Engineer: A lone phenylalanine, set among alanines, marks the largely helical site on our target, a GYD domain-containing protein from a Deltaproteobacteria bacterium.

The target sequence is: MPVYVSLLRFTQQGVEAVKEQGSRMDRIKEAYRAAGGELIAYYATRGRYDGIAVYRMKDDAAAAAFCLAIMSKGNVRSETMRAFEEAEYREILGNLPS

The starting antibody Fv is: VH: QVQLKQSDAELVKPGASVKISCKASGYTFTKYLIHWVKQKPEQGLDWIGYIDPSDGDTKYNEKFKDKVTLTADKSSSTASMHLNSLTSEDSAVYFCKRLDSDNIYWGQGTTLTVSS VL: DILMTQSHKFMSTSVGDRVSITCKASQDILLFLAWYQQKPGRSPKVLIYSARYRATGVPDRFTGSGSGTDFTLTISNVQSEDLTDYFCQQLFDEPQTFGVGTKLELK

Analyst: All structures and binding effects here are computed, not measured. Numbering runs sequentially along each chain; binder residues carry VH or VL, and the rest are the target's. Initially, VH meets Asp26, Glu30 and Arg33, while VL covers Ala65, Phe66 and Ala69 and reaches Lys58 and Asp59. Each design is compared with the template, the best so far.

Engineer: Is VH S54W+T58I predicted to improve on the template?

Analyst: No, it is roughly equal, so the template stays. VH Ser54 hydrogen-bonds to target Asp26, whereas tryptophan only grazes it, and VH position 58 makes no lasting contact either way. A new backbone hydrogen bond from VL Phe92 to target Lys73 may offset the loss.

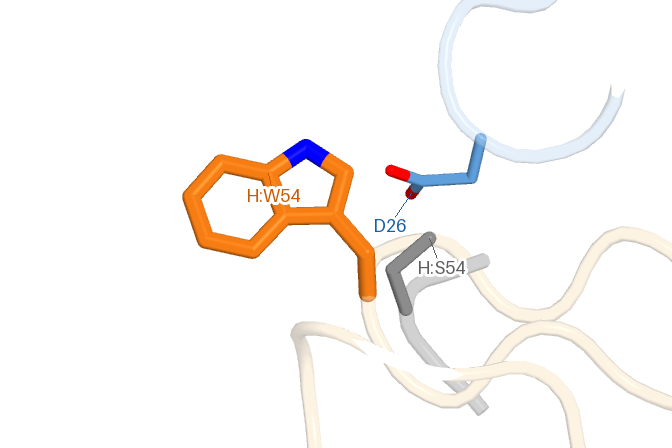
VH S54W beside target Asp26, with the old side chain gray, the new one orange and target residues blue. The close-ups each come from a single predicted structure, whose polar contacts are dashed; the text counts only contacts that most of the models share.

Engineer: Is VH T30N with VL S50V deleterious to predicted binding?

Analyst: Yes, severely, and no reliable binding arrangement emerges. VH Thr30 has no steady contact, but VL Ser50 hydrogen-bonds to the backbone of target Ala35. Valine lacks the hydroxyl for that bond, a plausible cause.

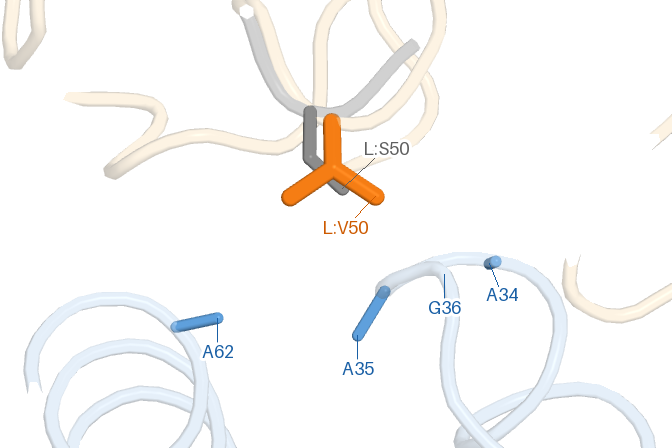
VL S50V overlaid on the template's pose near target Ala34, Ala35, Gly36 and Ala62.

Engineer: Does VL L30D+Y49F push predicted affinity up or down?

Analyst: Far down, with no dependable placement. VL Leu30 rests against target Ala65 and Ala69, a nonpolar surface that would poorly compensate a buried aspartate. Phenylalanine also gives up VL Tyr49's hydrogen bond to target Lys58. Their contributions cannot be separated.

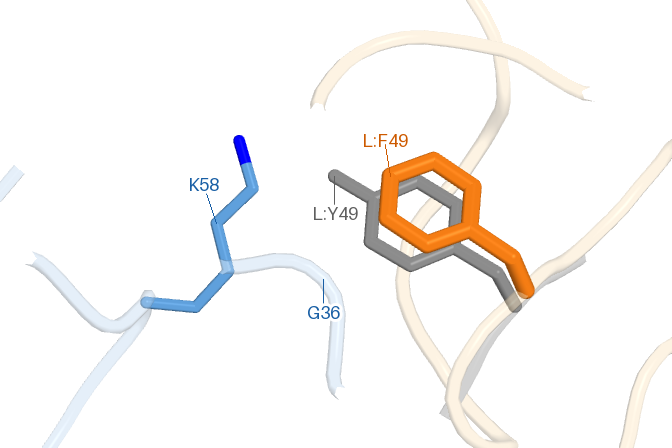
VL Y49F overlaid on the template's pose near target Gly36 and Lys58.

Engineer: What's the modelled effect of VL L31K+Y53P on binding?

Analyst: Strongly negative, leaving the complex unresolved. Lysine brings charge where VL Leu31 touches target Ala65. Proline constrains the loop and removes VL Tyr53, which lies against target Lys58 and hydrogen-bonds to Asp59. Either could be costly.

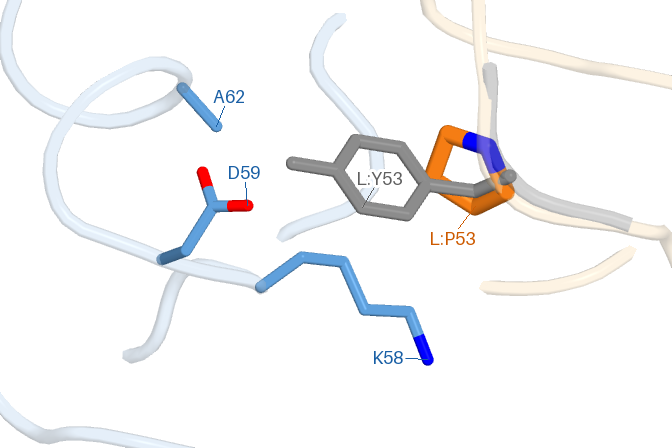
VL Y53P overlaid on the template's pose near target Lys58, Asp59 and Ala62.

Engineer: Would VH Y32W+D57E be a predicted improvement?

Analyst: No, a long step backward, without a credible pose. VH Tyr32 leans on target Arg33, where a larger ring may not fit. VH Asp57 has no steady contact in this template, so the contacts say little about lengthening it.

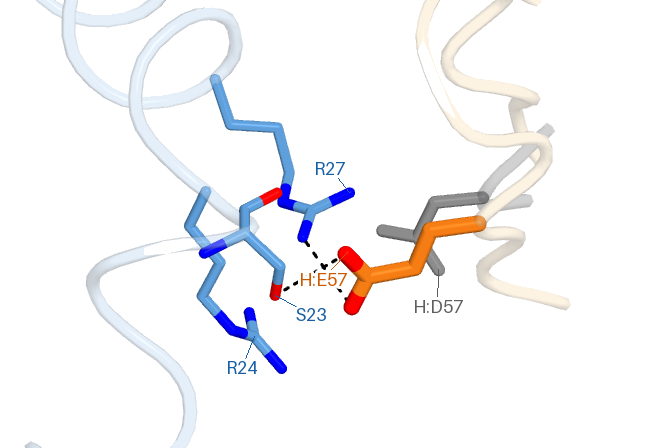
VH D57E near target Ser23, Arg24 and Arg27.

Engineer: Is VH L99Q with VL Y53V expected to harm binding?

Analyst: Yes, badly; the Fv finds no convincing position. VH Leu99 nestles against target Glu30, Arg33 and Ala34. Charged residues have nonpolar stems too, which glutamine may cover less well. Valine meanwhile sacrifices VL Tyr53's ring and its bond to target Asp59.

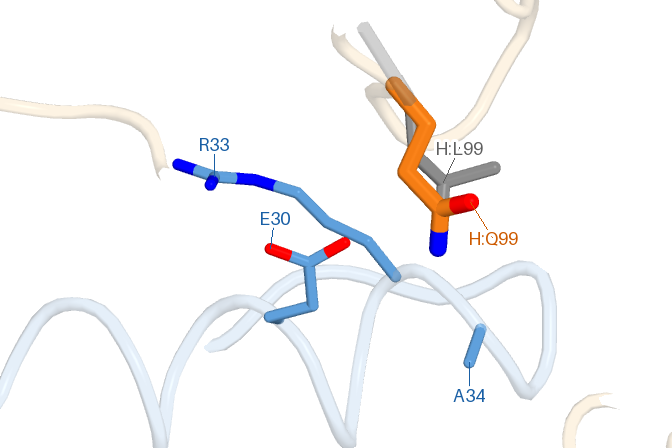
VH L99Q near target Glu30, Arg33 and Ala34.

Engineer: Which way does VH D57E with VL S50D move predicted affinity?

Analyst: Sharply down, and the pose is uncertain. Aspartate is normally a hydrogen-bond acceptor, so it may clash with backbone oxygens around target Ala35, where VL Ser50 can donate. But VH D57E appears in an earlier loss too and could share the blame.

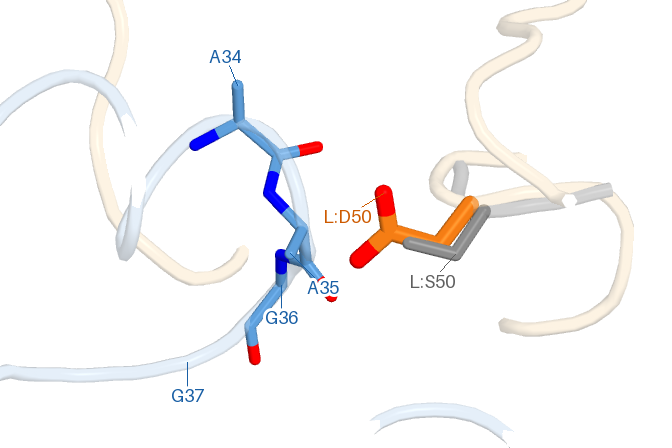
VL S50D overlaid on the template's pose near target Ala34, Ala35, Gly36 and Gly37.

Engineer: What's the computed effect of VH L33F with VL Y49E?

Analyst: Very negative, with no trustworthy complex. VH Leu33 sits against target Glu30, where a rigid ring may crowd the helix. Glutamate could attract target Lys58, but it replaces VL Tyr49's packing there and on Gly36 with a charge close to Asp59.

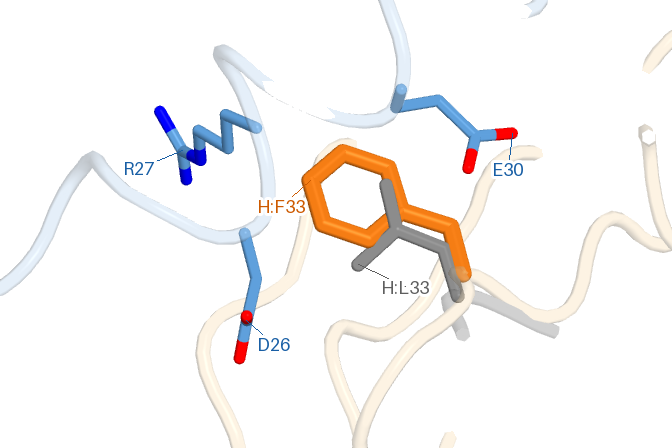
VH L33F overlaid on the template's pose near target Asp26, Arg27 and Glu30.

Engineer: Is VH L33D with VL F32L predicted to beat the template?

Analyst: No, it falls far behind and lacks a settled pose. Aspartate probably repels target Glu30, which VH Leu33 touches. VL Phe32 spans target Ala35, Phe66 and Ala69, and the smaller leucine may leave that hydrophobic patch underfilled.

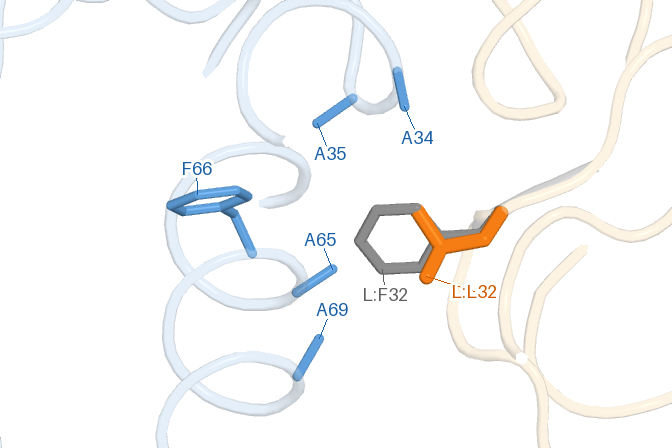
VL F32L overlaid on the template's pose near target Ala34, Ala35, Ala65, Phe66 and Ala69.

Engineer: Is VH D52I+S54K deleterious in the predictions?

Analyst: No, it is highly advantageous and becomes the template. VH Asp52 holds a negative charge close to target Asp26; isoleucine removes it and packs against Ser23, Asp26 and Arg27. VH Lys54 trades serine's hydrogen bond for a salt bridge to Asp26, despite nearby target Lys29. VH Leu33 also reaches Asp26, and VL Leu91 meets Ala34. Exchanging repulsion for attraction likely explains the pair's gain.

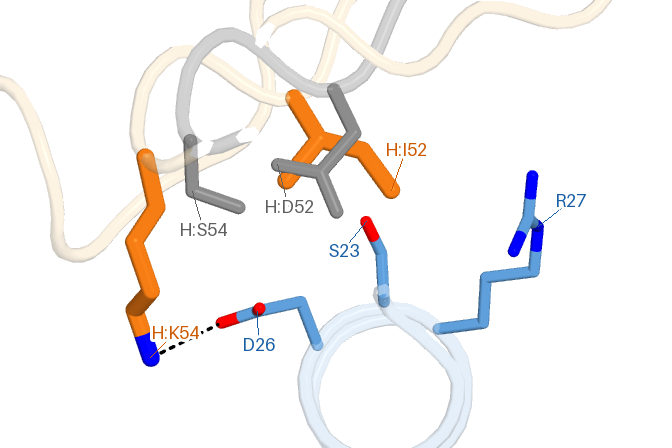
VH D52I+S54K near target Ser23, Asp26 and Arg27.

Engineer: Does VL L31F+L91W raise or lower expected affinity?

Analyst: It lowers it. The new rings touch the same target residues as the leucines, Ala65 and Ala34 respectively. Although VL Tyr53 gains Ala62, VL Leu30 loses Ala65, and VL Phe32 loses Ala65 and Phe66. The added bulk seems to displace useful neighbors.

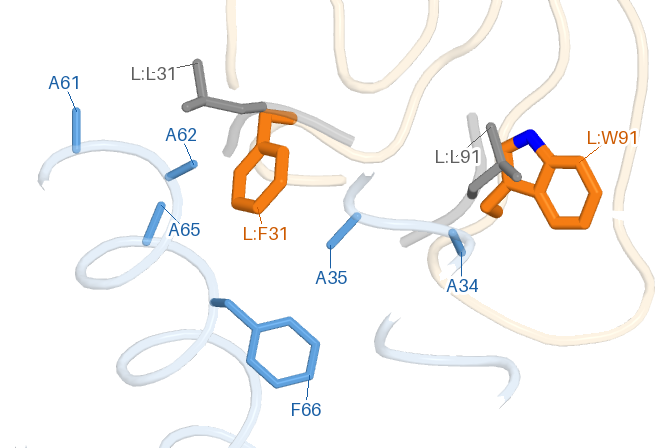
VL L31F+L91W near target Ala34, Ala35, Ala61, Ala62, Ala65 and Phe66.

Engineer: What's the predicted effect of VH K31E+D55T?

Analyst: Positive, making this the template. VH Glu31 keeps the backbone hydrogen bond to target Arg33 and adds a salt bridge to Lys29, which lysine cannot offer. VH Thr55 retains aspartate's hydrogen bond to target Ser23 and also packs against it. VH Asp57 exchanges a salt bridge with Arg27 for bonding and packing at Ser23, and VL Phe32 gains Ala34. Better charge matching probably helps, though neither replacement is isolated.

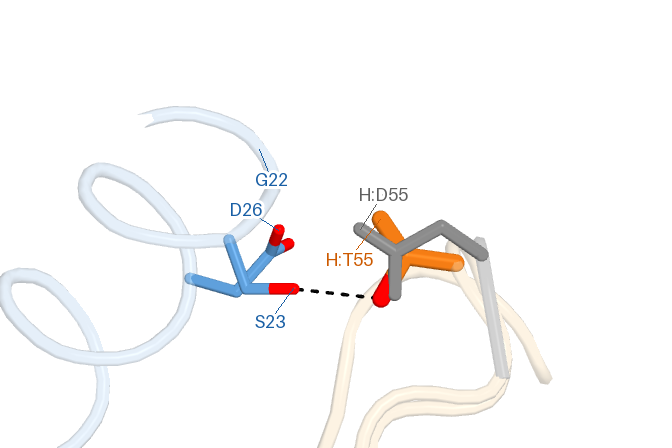
VH D55T near target Gly22, Ser23 and Asp26.

Engineer: Does VH Y32T+L33A come out ahead in the modelling?

Analyst: No, far behind. VH Thr32 still touches target Arg33, and VH Ala33 touches Glu30 and adds a backbone hydrogen bond there, but loses leucine's contact with Asp26. The links from VH Glu31 to Lys29, VH Tyr50 to Arg27 and VH Thr55 to Ser23 also vanish. The larger side chains may brace the surrounding loops.

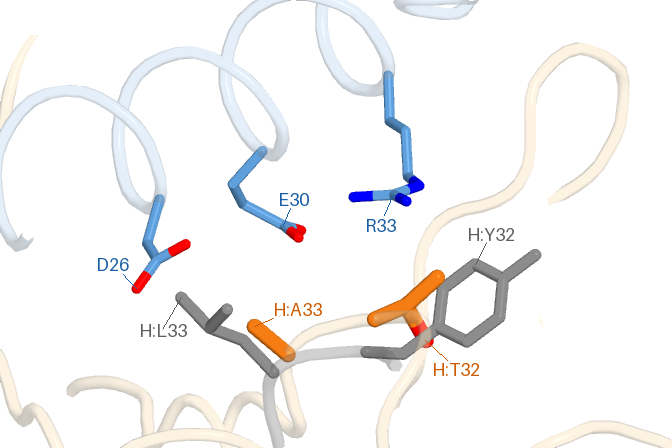
VH Y32T+L33A near target Asp26, Glu30 and Arg33.

Engineer: Is VH L33H+D57Y predicted to be detrimental?

Analyst: Yes, plainly. VH His33 keeps target Glu30 but loses Asp26. VH Tyr57 spreads across Gly22, Ser23 and Arg27 but gives up aspartate's hydrogen bond to Ser23. Both VH Tyr50 and VH Ile52 lose their hold on Arg27, so the ring may disrupt more than it adds.

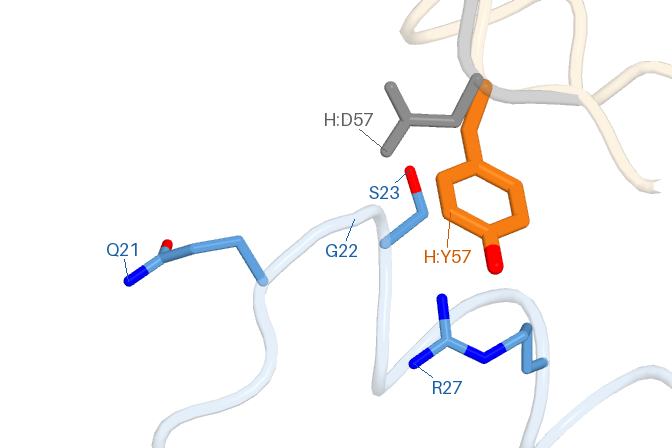
VH D57Y near target Gln21, Gly22, Ser23 and Arg27.

Engineer: Does VL L30F+Y49V send computed affinity up or down?

Analyst: Up, so it becomes the template. VL Phe30 keeps target Leu68 and Ala69 and trades Ala65 for Ser72, suggesting room for a ring along that helix. VL Tyr49 by now touches only Gly36, and valine merely brushes Lys58, so little may be sacrificed. VL Leu31 gains Ala62 and VL Phe92 packs against Lys73, while VL Ser50's bond to Gly36 and VH Thr55's packing on Ser23 disappear.

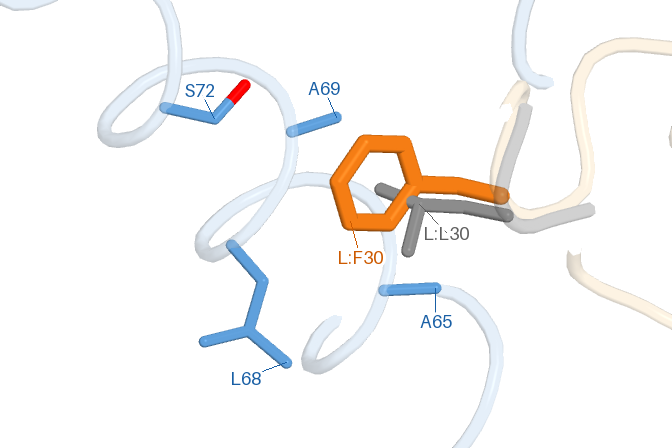
VL L30F near target Ala65, Leu68, Ala69 and Ser72.

Engineer: What's the expected effect of VH E31Y+Y50R?

Analyst: Heavily negative, with no reliable pose. Tyrosine cannot keep VH Glu31's salt bridge to target Lys29. Arginine puts positive charge where VH Tyr50 hydrogen-bonds to target Arg27, probably creating repulsion.

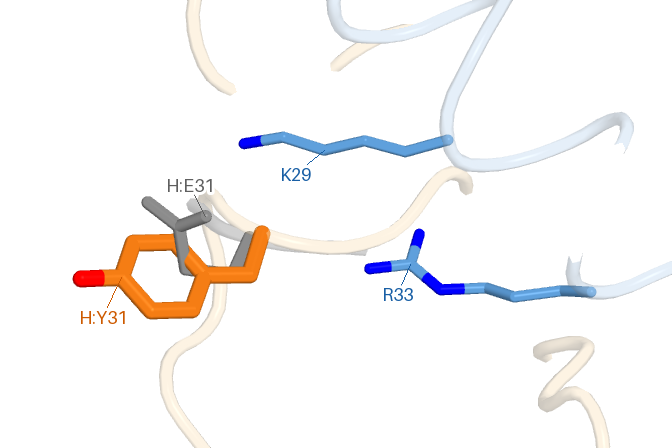
VH E31Y overlaid on the template's pose near target Lys29 and Arg33.

Engineer: Is VH L33K with VL L31N a predicted improvement?

Analyst: No, a major step backward, and the placement is unresolved. Lysine might pair with target Asp26 or Glu30, but VH Leu33's fit against them may matter more than charge. Asparagine, meanwhile, is a polar substitute for VL Leu31 against target Ala62 and Ala65.

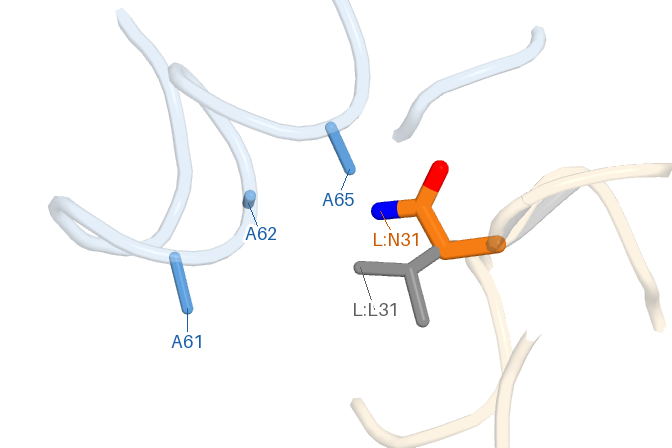
VL L31N overlaid on the template's pose near target Ala61, Ala62 and Ala65.

Engineer: Which design is best overall?

Analyst: The one carrying VH K31E+D52I+S54K+D55T and VL L30F+Y49V. It has a confidently modelled interface and is predicted to bind far better than the start.

Its sequences are: VH: QVQLKQSDAELVKPGASVKISCKASGYTFTEYLIHWVKQKPEQGLDWIGYIIPKTGDTKYNEKFKDKVTLTADKSSSTASMHLNSLTSEDSAVYFCKRLDSDNIYWGQGTTLTVSS VL: DILMTQSHKFMSTSVGDRVSITCKASQDIFLFLAWYQQKPGRSPKVLIVSARYRATGVPDRFTGSGSGTDFTLTISNVQSEDLTDYFCQQLFDEPQTFGVGTKLELK

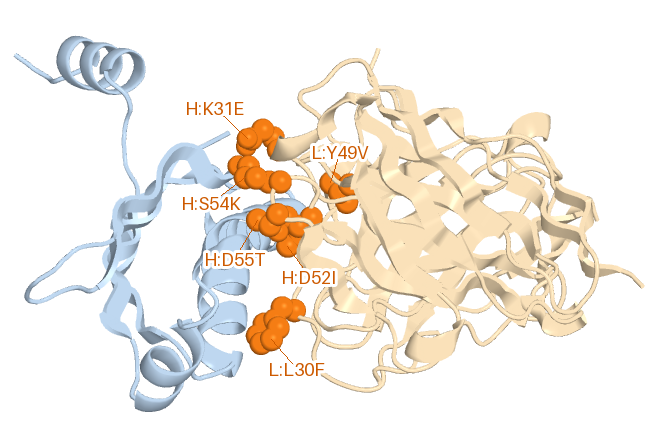
The whole final complex, with the target pale blue, the binder pale orange and side chains differing from the start as orange spheres.

Engineer: What does this target want from a binder?

Analyst: On the charged helix, the predictions favor complementary charges: VH Lys54 for target Asp26 and VH Glu31 for Lys29, with nonpolar VH Ile52 beside Asp26. VH Tyr32, Leu33 and Leu99 supply packing. Hydrogen bonds run from VH His35 to Glu30, VH Tyr50 to Arg27, and VH Thr55 and Asp57 to Ser23.

On the alanine-rich surface, they favor aromatic VL Phe30, Phe32 and Phe92, with leucine at VL positions 31 and 91. The hydroxyls of VL Ser50 and Tyr53 serve target Ala35's backbone and Asp59, while VL position 49 can accept valine.

They disfavor like charges facing target Asp26 or Arg27, polar groups against the alanines, rings at VL positions 31 and 91 together, and every tested departure from VH Leu33. Since all replacements come in pairs, these single-position preferences remain inferences.